# Nanobody design against a Clp protease subunit

The target is the ATP-dependent Clp protease proteolytic subunit from Bacillaceae.

Target sequence: MKKTLVVEYFSKIEDTLINQVILEIEKAAVNGFERVVLLIASTGGDTDAGIKGYNYLKSMIDKIQIITFNVGFVESAAISLYCGGEERYAVPTSHFLIHQARQNYSSYTVNKIKNEIKLIKENNKRSISVIKDNVVQSNRKVLEAYYAGTTLSPKEAENWGLINAQTNGIDDNYFKAIGSNYEYFSLYK

Starting nanobody, numbered sequentially along the chain: QVQLVESGGGLVQPGGSLRLSCAASGFALRLRYMSWVRQAPGEGFEWVSSIRRSGKTEDGDSAKGRFTTSRDDAKNTLYLQMSNLQPEDTGVYYCATVHFDFVEYVISSWGQGTQVTVSS

Predicted starting complex, target first:
């Protein structure tokens, strides 16, 4: 059984937490771990942090096996992190939520509003690009789902190619994991 | 409906070669972790070779250096090229989808199998 680090990401997507995930995976790779299983339950958060997590996990695919699980909900910026897995799974009772970036404004000049709109457009472009690169669904359908704000069931996510399969394996194999070569690191707020 | 149909088995002399095919329907084969497994008469199943979604392959000890797993995404077909076959390679060869159950890989779906017989 492969030496495995289980990372539990049960929080909003935040830069400090993503940096901790990166650090723990780097330490695992140096310490002879063969696999990382990233369990995700997150409503999203910081787009830049999510994309940083995605890019980091992709950079590690040839160095350590990366598997991501949706264990309840993976929403917004959390989808970018989730897509970093070379294999991706979801529990049958979970969902994915795809939607566009939102911004609240507290003070307004024309130039400040222009800059904020530009940032939202760039964040939308980058988030859509991650999704497009990790599904078989057409670009048109991805765009429509993104801007409409779309919930995908695990079956729909499977049809999109977003996940490899649905599984109850976390619950069904809890005692095997306890008796195995597994170490846990948890992130939640 | 998910279907896997193996073909290309047969009778071959020791040292010979065969190419097995597995036609998949009802899903995109390139999105799945795929394996070849085999079963000799009266024996359990033995993992032969796997191909990941990325295209990376892994081989079991008995297959290493002799068997090559590949796929053709356009034809939705998995292949096992076998060379230098020996009598102990005799058995039924199955194409399977597998999934990770948090601890190990388990078979999700498999086909009916194709018989490979190596004898003089």
């Amino acid at each position: 059984m492969k030496k495995t680090l289980v990372v539990e990401y049960f929080s909003k997507i935040e830069d400090t937490l993503i940096n901790q995930v990166i650090l723990e995976i780097e330490k695992a790779a140096v310490n002879g771990f063969e696999r990382v299983v990233l369990l995700i339950a997150s409503t999203g958060g910081d787009t830049d942090a999510g994309i940083k997590g995605y890019n980091y996990l992709k950079s590690m695919i040839d160095k350590i096996q990366i598997i991501t699980f949706n264990v309840g909900f993976v929403e917004s910026a959390a989808i970018s992190l989730y897509c970093g897995g070379e294999e991706r799974y979801a529990v049958p009772t979970s969902h994915f939520l795809i939607h566009q970036a939102r911004q609240n404004y507290s003070s307004y000049t024309v130039n400040k509003i222009k800059n904020e709109i530009k940032l939202i457009k760039e964040n939308n472009k980058r988030s859509i690009s991650v999704i497009k690169d990790n599904v078989v669904q057409s670009n048109r359908k991805v765009l429509e789902a993104y801007y409409a704000g779309t919930t995908l069931s695990p079956k729909e996510a499977e049809n999109w190619g977003l996940i490899n399969a649905q599984t109850n394996g976390i619950d069904d194999n809890y005692f095997k994991a306890i008796g195995s070569n597994y170490e846990y690191f948890s992130l939640y707020k | 409906q998910v279907q896997l149909v193996e073909s290309g088995g047969g009778l071959v002399q020791p040292g010979g070669s065969l190419r097995l095919s597995c036609a998949a329907s009802g899903f995109a084969l390139r999105l799945r972790y795929m394996s070849w497994v085999r079963q000799a008469p009266g024996e359990g199943f033995e993992w032969v070779s796997s191909i990941r979604r990325s295209g990376k392959t892994e081989d079991g000890d008995s297959a290493k250096g002799r068997f090559t797993t590949s796929r053709d995404d356009a034809k939705n077909t998995l292949y096992l090229q076998m060379s230098n076959l020996q009598p102990e390679d005799t058995g039924v060869y199955y194409c399977a989808t597998v999934h990770f159950d948090f601890v190990e890989y388990v078979i999700s779906s498999w086909g009916q199998g194709t018989q490979v017989t190596v004898s003089s």

None of these binders has been made or assayed, so every structure and binding effect below is a prediction.

## The CDR3 and CDR1 loops

Problem: Step 1 makes the substitution F102H in the binder's CDR3. How does it compare with the parent, here the starting design?

Solution: Predicted affinity falls sharply. F102 lies among the target's V6, V37, L39, I170, A177 and Y182, and its backbone hydrogen-bonds to Y182. The histidine variant cannot be placed reliably, probably because a smaller, polar ring suits this largely hydrophobic pocket poorly.

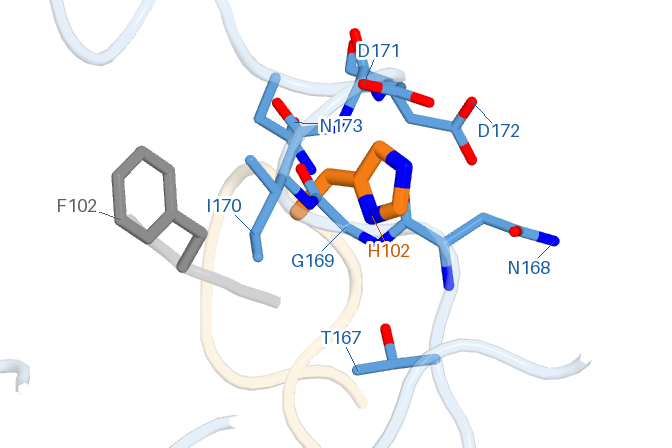
F102H laid onto the parent's pose near target G169, I170 and N173, with the old side chain gray, the new one orange and target residues blue. Here and below, any dashes link polar atoms that lie close in one sampled model; only those that persist from model to model count as bonds in the text.

Problem: What follows from Y33K, in CDR1?

Solution: Computed binding goes up, and this variant becomes the parent. The tyrosine only grazes target E87 and N164, whereas lysine rests against E87, plausibly helped by their opposite charges. Binder R52 gives up its salt bridge to E87 but escapes the like-charged target K2 and reaches I61 and E86. Binder R30 gains a hydrogen bond to the V135 backbone, while R32 loses its salt bridge to E158. The benefit may lie in this wider rearrangement.

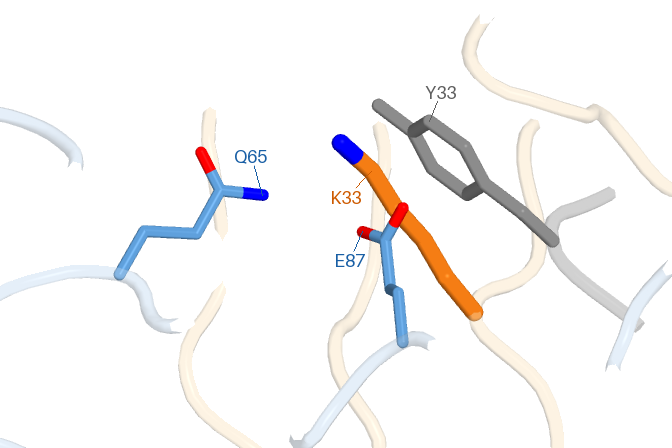
Y33K beside target Q65 and E87.

Problem: How does the design respond to Y105R in CDR3?

Solution: Predicted affinity drops steeply. Y105 hydrogen-bonds to target Q65 and E87 and leans against E87. Arginine could in principle pair with that glutamate, yet no dependable binding mode emerges. The site seems to need tyrosine's shape and hydrogen-bonding geometry more than a complementary charge.

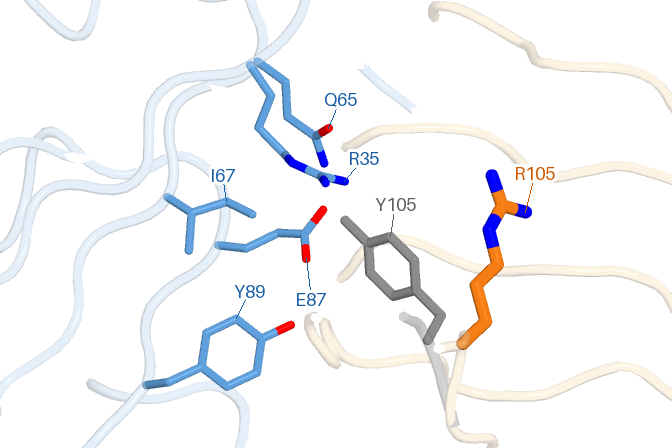
Y105R with target R35, Q65, I67, E87 and Y89.

Problem: What does L31K do in CDR1?

Solution: Computed binding goes down. Leucine sits against target V136 and G161, while lysine merely brushes V135, V136 and N164. Binder R30 also loses its bond to V135. This valine-bearing loop likely prefers a nonpolar partner to a charged one.

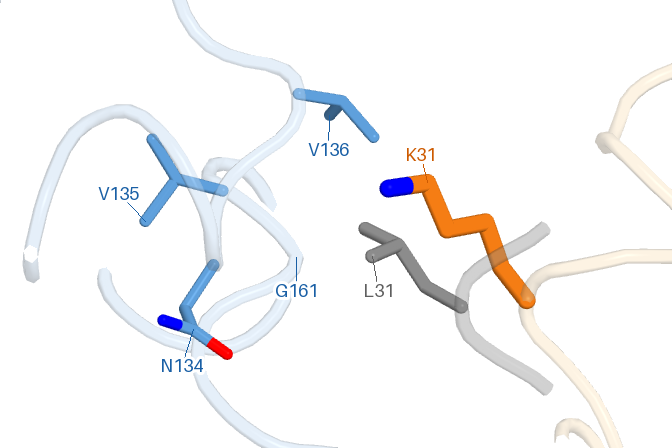
L31K next to target N134, V135, V136 and G161.

## The middle of CDR3

Problem: V103F replaces a small hydrophobic side chain with a large one. What is the result?

Solution: Predicted affinity falls a long way. Valine touches target M1, N173 and K176, and phenylalanine keeps M1 but otherwise turns to T4, V37 and Y174. Binder F102 loses V6 and V37, and D101 loses its backbone hydrogen bond to N173. The ring appears to compete with its neighbour for space, which a new bond from binder R30 to target D133 does not offset.

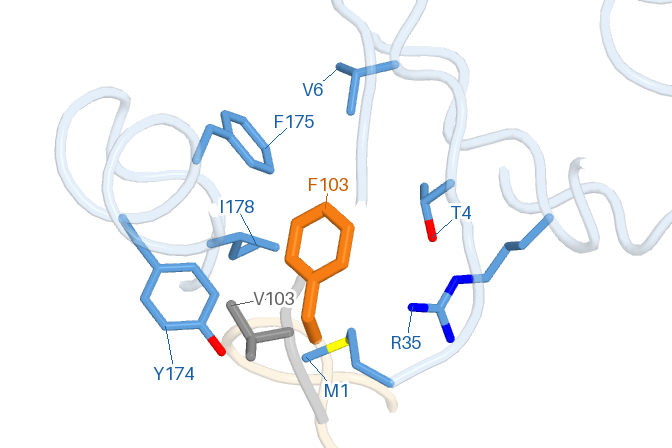
V103F among target M1, T4, V6 and Y174.

Problem: How does F102L fare?

Solution: Computed binding goes down heavily. Leucine retains target I170 and the backbone bond to Y182, but trades V6, V37 and A177 for F69, G169 and Y174. Binder F100 loses F69, and the D101 backbone bond disappears. Together with the histidine result, this suggests that the pocket needs a side chain both large and hydrophobic.

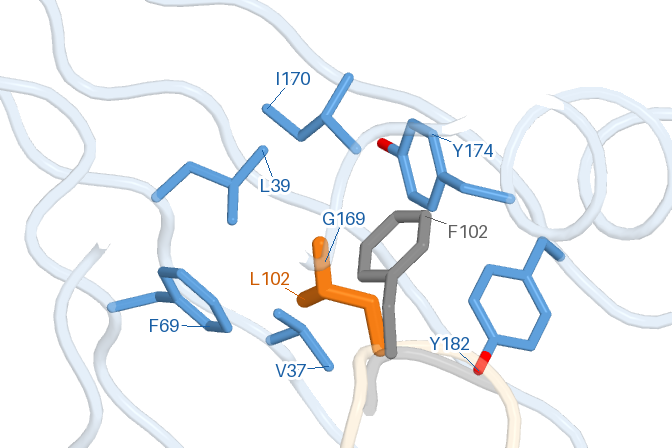
F102L with target V37, F69, I170, Y174 and Y182.

Problem: What happens with F100I?

Solution: The fall in predicted affinity is large. F100 lies across target R35, I67, F69 and Y89, with a backbone hydrogen bond to Y89. With isoleucine the complex has no trustworthy arrangement. A short, branched side chain presumably cannot cover these strands as a flat ring does.

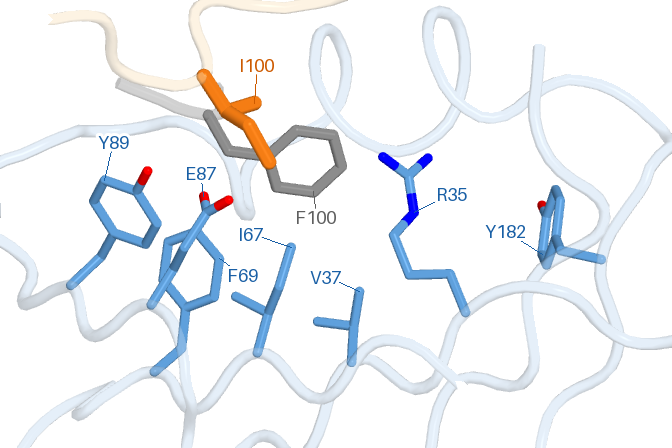
F100I near target R35, I67, F69 and Y89.

## CDR2 and the other loops

Problem: Which way does R53H, in CDR2, move the prediction?

Solution: Computed binding goes down. R53 lies along target E86 and hydrogen-bonds with it, although it is also close to the positive R88. Histidine removes that like-charge pairing but hardly reaches E86. Binder R32 regains E158, while R30 loses V135 and H99 loses Y89. Arginine's hold on E86 seems worth the nearby repulsion.

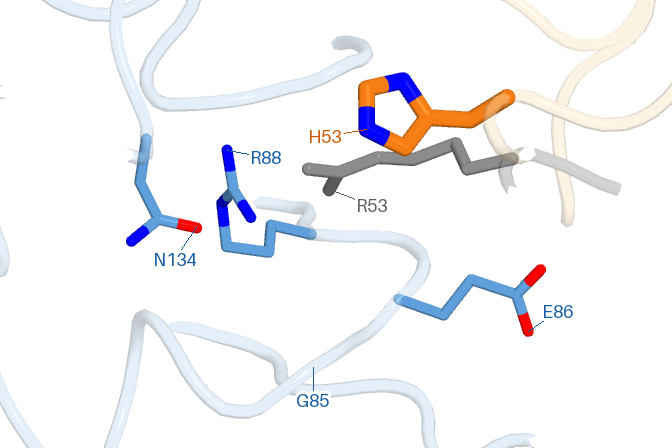
R53H beside target G85, E86 and R88.

Problem: R32A trims a CDR1 side chain to a methyl group. What is the effect?

Solution: Predicted affinity falls. Arginine rests against target N164, which alanine scarcely meets, and binder D101 loses its backbone bond to N173. The long side chain probably provides useful contact even without a salt bridge.

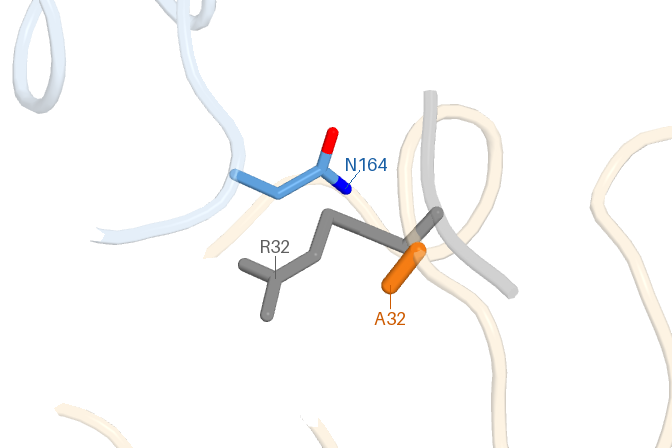
R32A next to target N164.

Problem: Back in CDR3, what comes of Y105M?

Solution: There is a steep drop in computed binding. Methionine loses tyrosine's hydrogen bonds to target Q65 and E87 and finds no lasting partner. Binder F102 slips from V6 and I170, and the D101 backbone bond breaks, despite new CDR1 contacts with target D133 and N134. Y105 may help hold the whole loop in place.

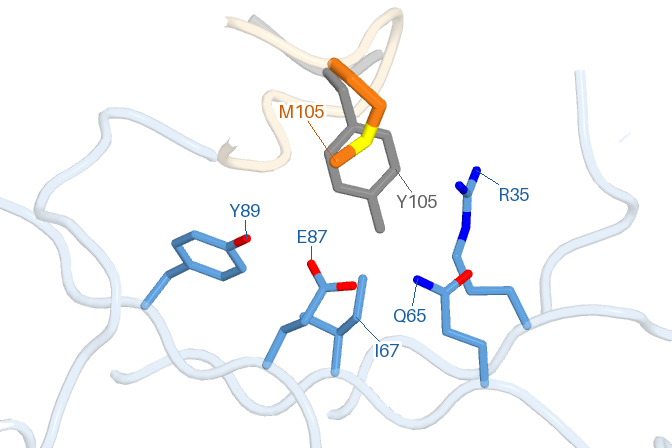
Y105M with target Q65, I67, E87 and Y89.

Problem: F100Y adds a hydroxyl to the ring. How does the design respond?

Solution: Predicted affinity falls. Tyrosine keeps the phenylalanine's contacts and adds hydrogen bonds to target R35 and Y182. However, binder F102 shifts away from V6 and Y182 toward F69 and G169, and D101 loses its backbone bond. The local gain apparently costs more in the seating of adjacent residues.

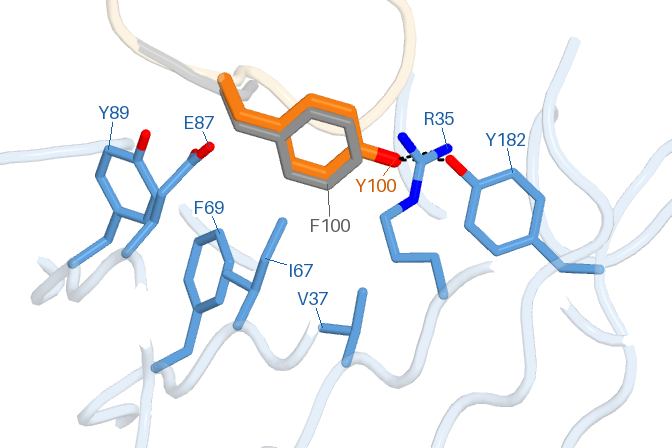
F100Y among target R35, I67, F69, Y89 and Y182.

Problem: What does D101W do, between the two CDR3 phenylalanines?

Solution: Computed binding goes down drastically. D101 hydrogen-bonds to target N173 through both its backbone and its side chain. The tryptophan variant yields no credible docking position, likely because the bulky ring cannot replace a compact hydrogen-bond acceptor.

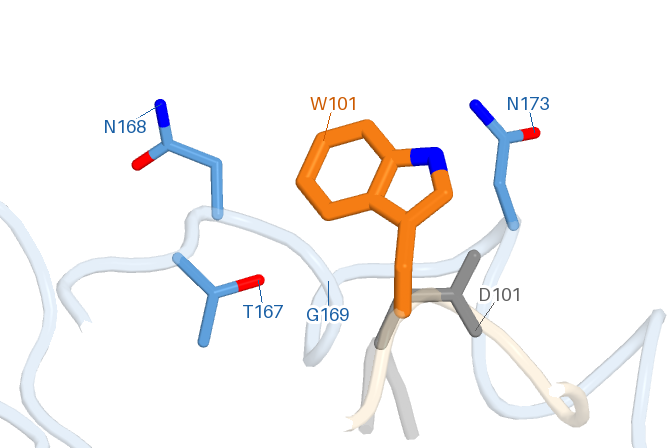
D101W near target T167, N168, G169 and N173.

Problem: Y105F removes a hydroxyl and keeps the ring. What is the outcome?

Solution: Predicted affinity falls sharply. Phenylalanine still contacts target Q65 and E87, and adds I67, but cannot form tyrosine's hydrogen bonds. As with methionine, binder F102 loses V6 and I170 and the D101 backbone bond goes. Since only the hydroxyl differs, this is the clearest sign that it matters.

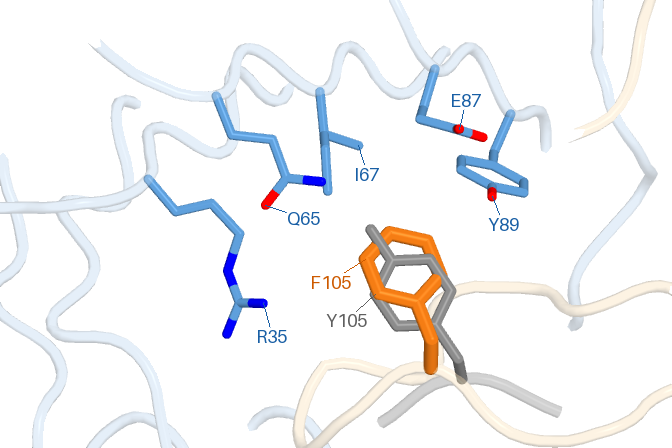
Y105F beside target Q65, I67 and E87.

Problem: How does E58I, in the binder's CDR2, turn out?

Solution: Computed binding goes down by a wide margin. The glutamate forms a salt bridge with target K2, whereas isoleucine makes no consistent contact. Binder K56 loses its bond to the D62 backbone, and CDR3 shifts, losing I170 and the backbone bond to N173 while gaining L39 and F69. The charge pair may steady the binder's overall orientation.

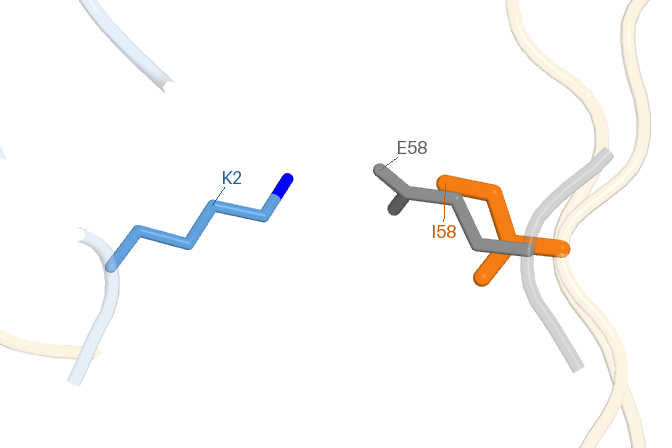
E58I with target K2.

## Along CDR1

Problem: What does R32T bring?

Solution: Predicted affinity falls. Like alanine, threonine makes only faint contact with target N164. Binder R53 gains a hydrogen bond to N134, but K56 loses its bond to D62. Both replacements are short, which suggests that arginine's reach is what counts.

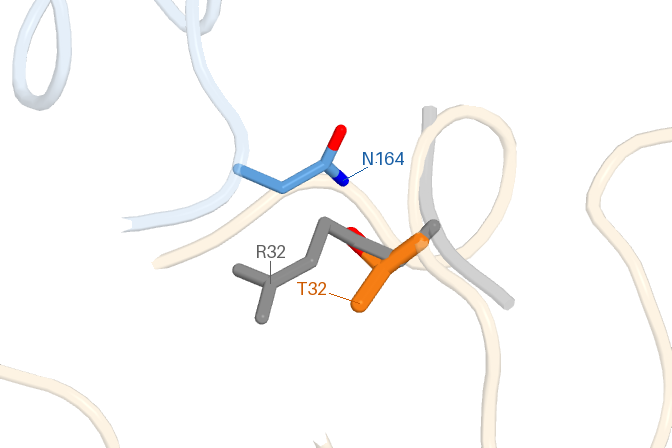
R32T beside target N164.

Problem: What is the effect of L31F?

Solution: Computed binding goes up, and the substitution joins Y33K in the parent. Leucine contacts target V136 and G161, while phenylalanine spreads over N134, V135 and V136 and hydrogen-bonds to N164 through its backbone. A broad nonpolar face seems to suit this loop, in keeping with the lysine result.

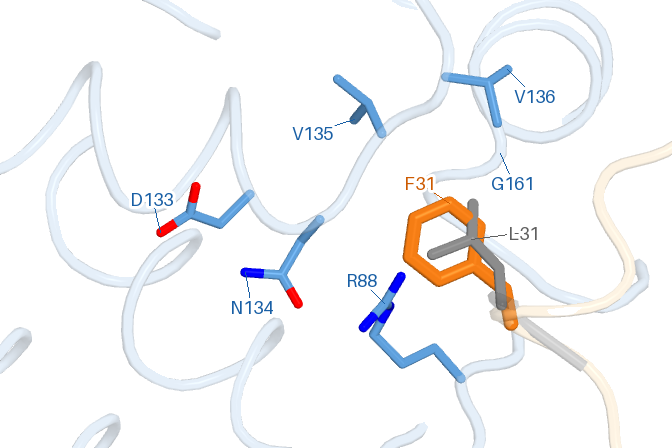
L31F with target N134, V135, V136 and G161.

Problem: How does R30Q compare with this parent?

Solution: Predicted affinity falls. Arginine hydrogen-bonds to the backbone of target V135, and glutamine has no stable contact. It can also donate hydrogen bonds, but is probably too short to make this one.

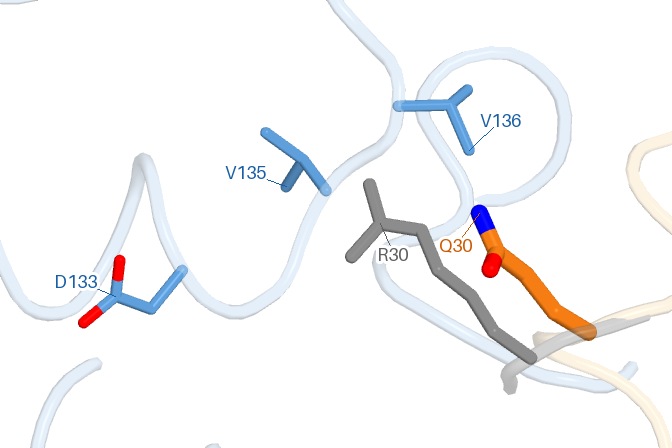
R30Q near target D133, V135 and V136.

Problem: What follows from L29F?

Solution: Predicted affinity rises, and the substitution is kept. Neither side chain has a persistent contact with the target, so direct contacts do not explain the gain. Nearby, binder A28 now meets V136, F31 adds G161, and R32 hydrogen-bonds to the N164 backbone. The larger residue may reshape CDR1 so that its neighbours fit better.

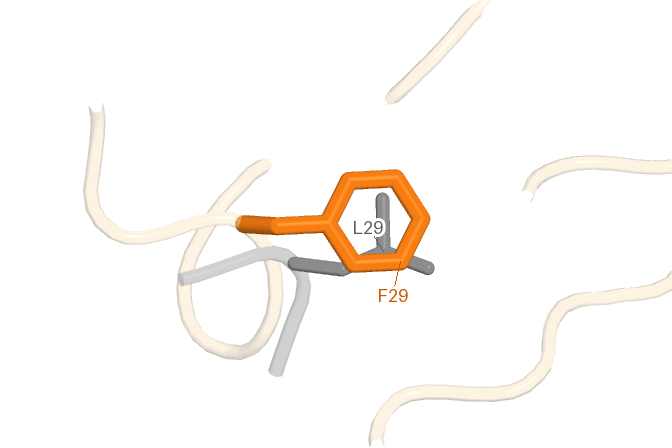
L29F, with no target residue close enough to be drawn.

## The whole interface

The best design is L29F/L31F/Y33K. Its computed binding is far better than that of the start, and its interface is modelled with confidence.

Final sequence: QVQLVESGGGLVQPGGSLRLSCAASGFAFRFRKMSWVRQAPGEGFEWVSSIRRSGKTEDGDSAKGRFTTSRDDAKNTLYLQMSNLQPEDTGVYYCATVHFDFVEYVISSWGQGTQVTVSS

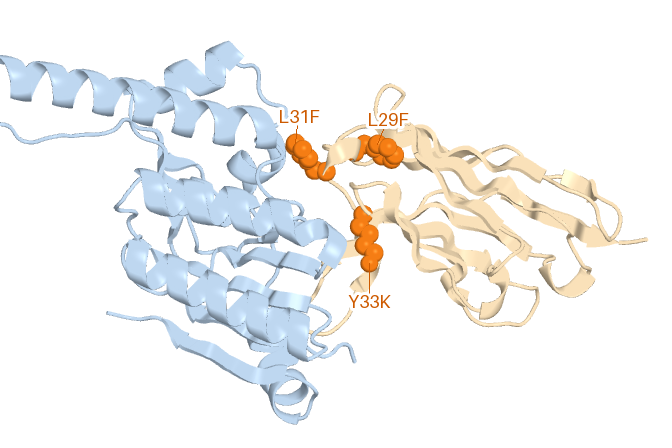
The final complex, with the target pale blue, the binder pale orange and the side chains of L29F/L31F/Y33K as orange spheres.

The predictions favor an intact CDR3 as the core of the interface. On the binder, they call for phenylalanine at 100 over the target's strands and at 102 in the pocket lined by V6, V37, I170, A177 and Y182. They also favor aspartate at 101 for N173, a compact valine at 103, and tyrosine at 105 with its hydroxyl available to Q65 and E87.

Around that core, they favor binder E58 opposite target K2, R53 along E86, and lysine at 33, although its contact with E87 is not evident in the final model. CDR1 does best with long arginines at 30 and 32, phenylalanine at 31 against the target's N134 to V136 loop, and phenylalanine at 29, apparently as indirect support.

The changes to avoid, by these predictions, are a positive charge at 31, shorter replacements for the arginines at 30, 32 and 53, loss of the acid at 58 or the hydroxyl at 105, and added bulk at 101 or 103. Even new hydrogen bonds can come with weaker predicted binding when F102 moves from its seat.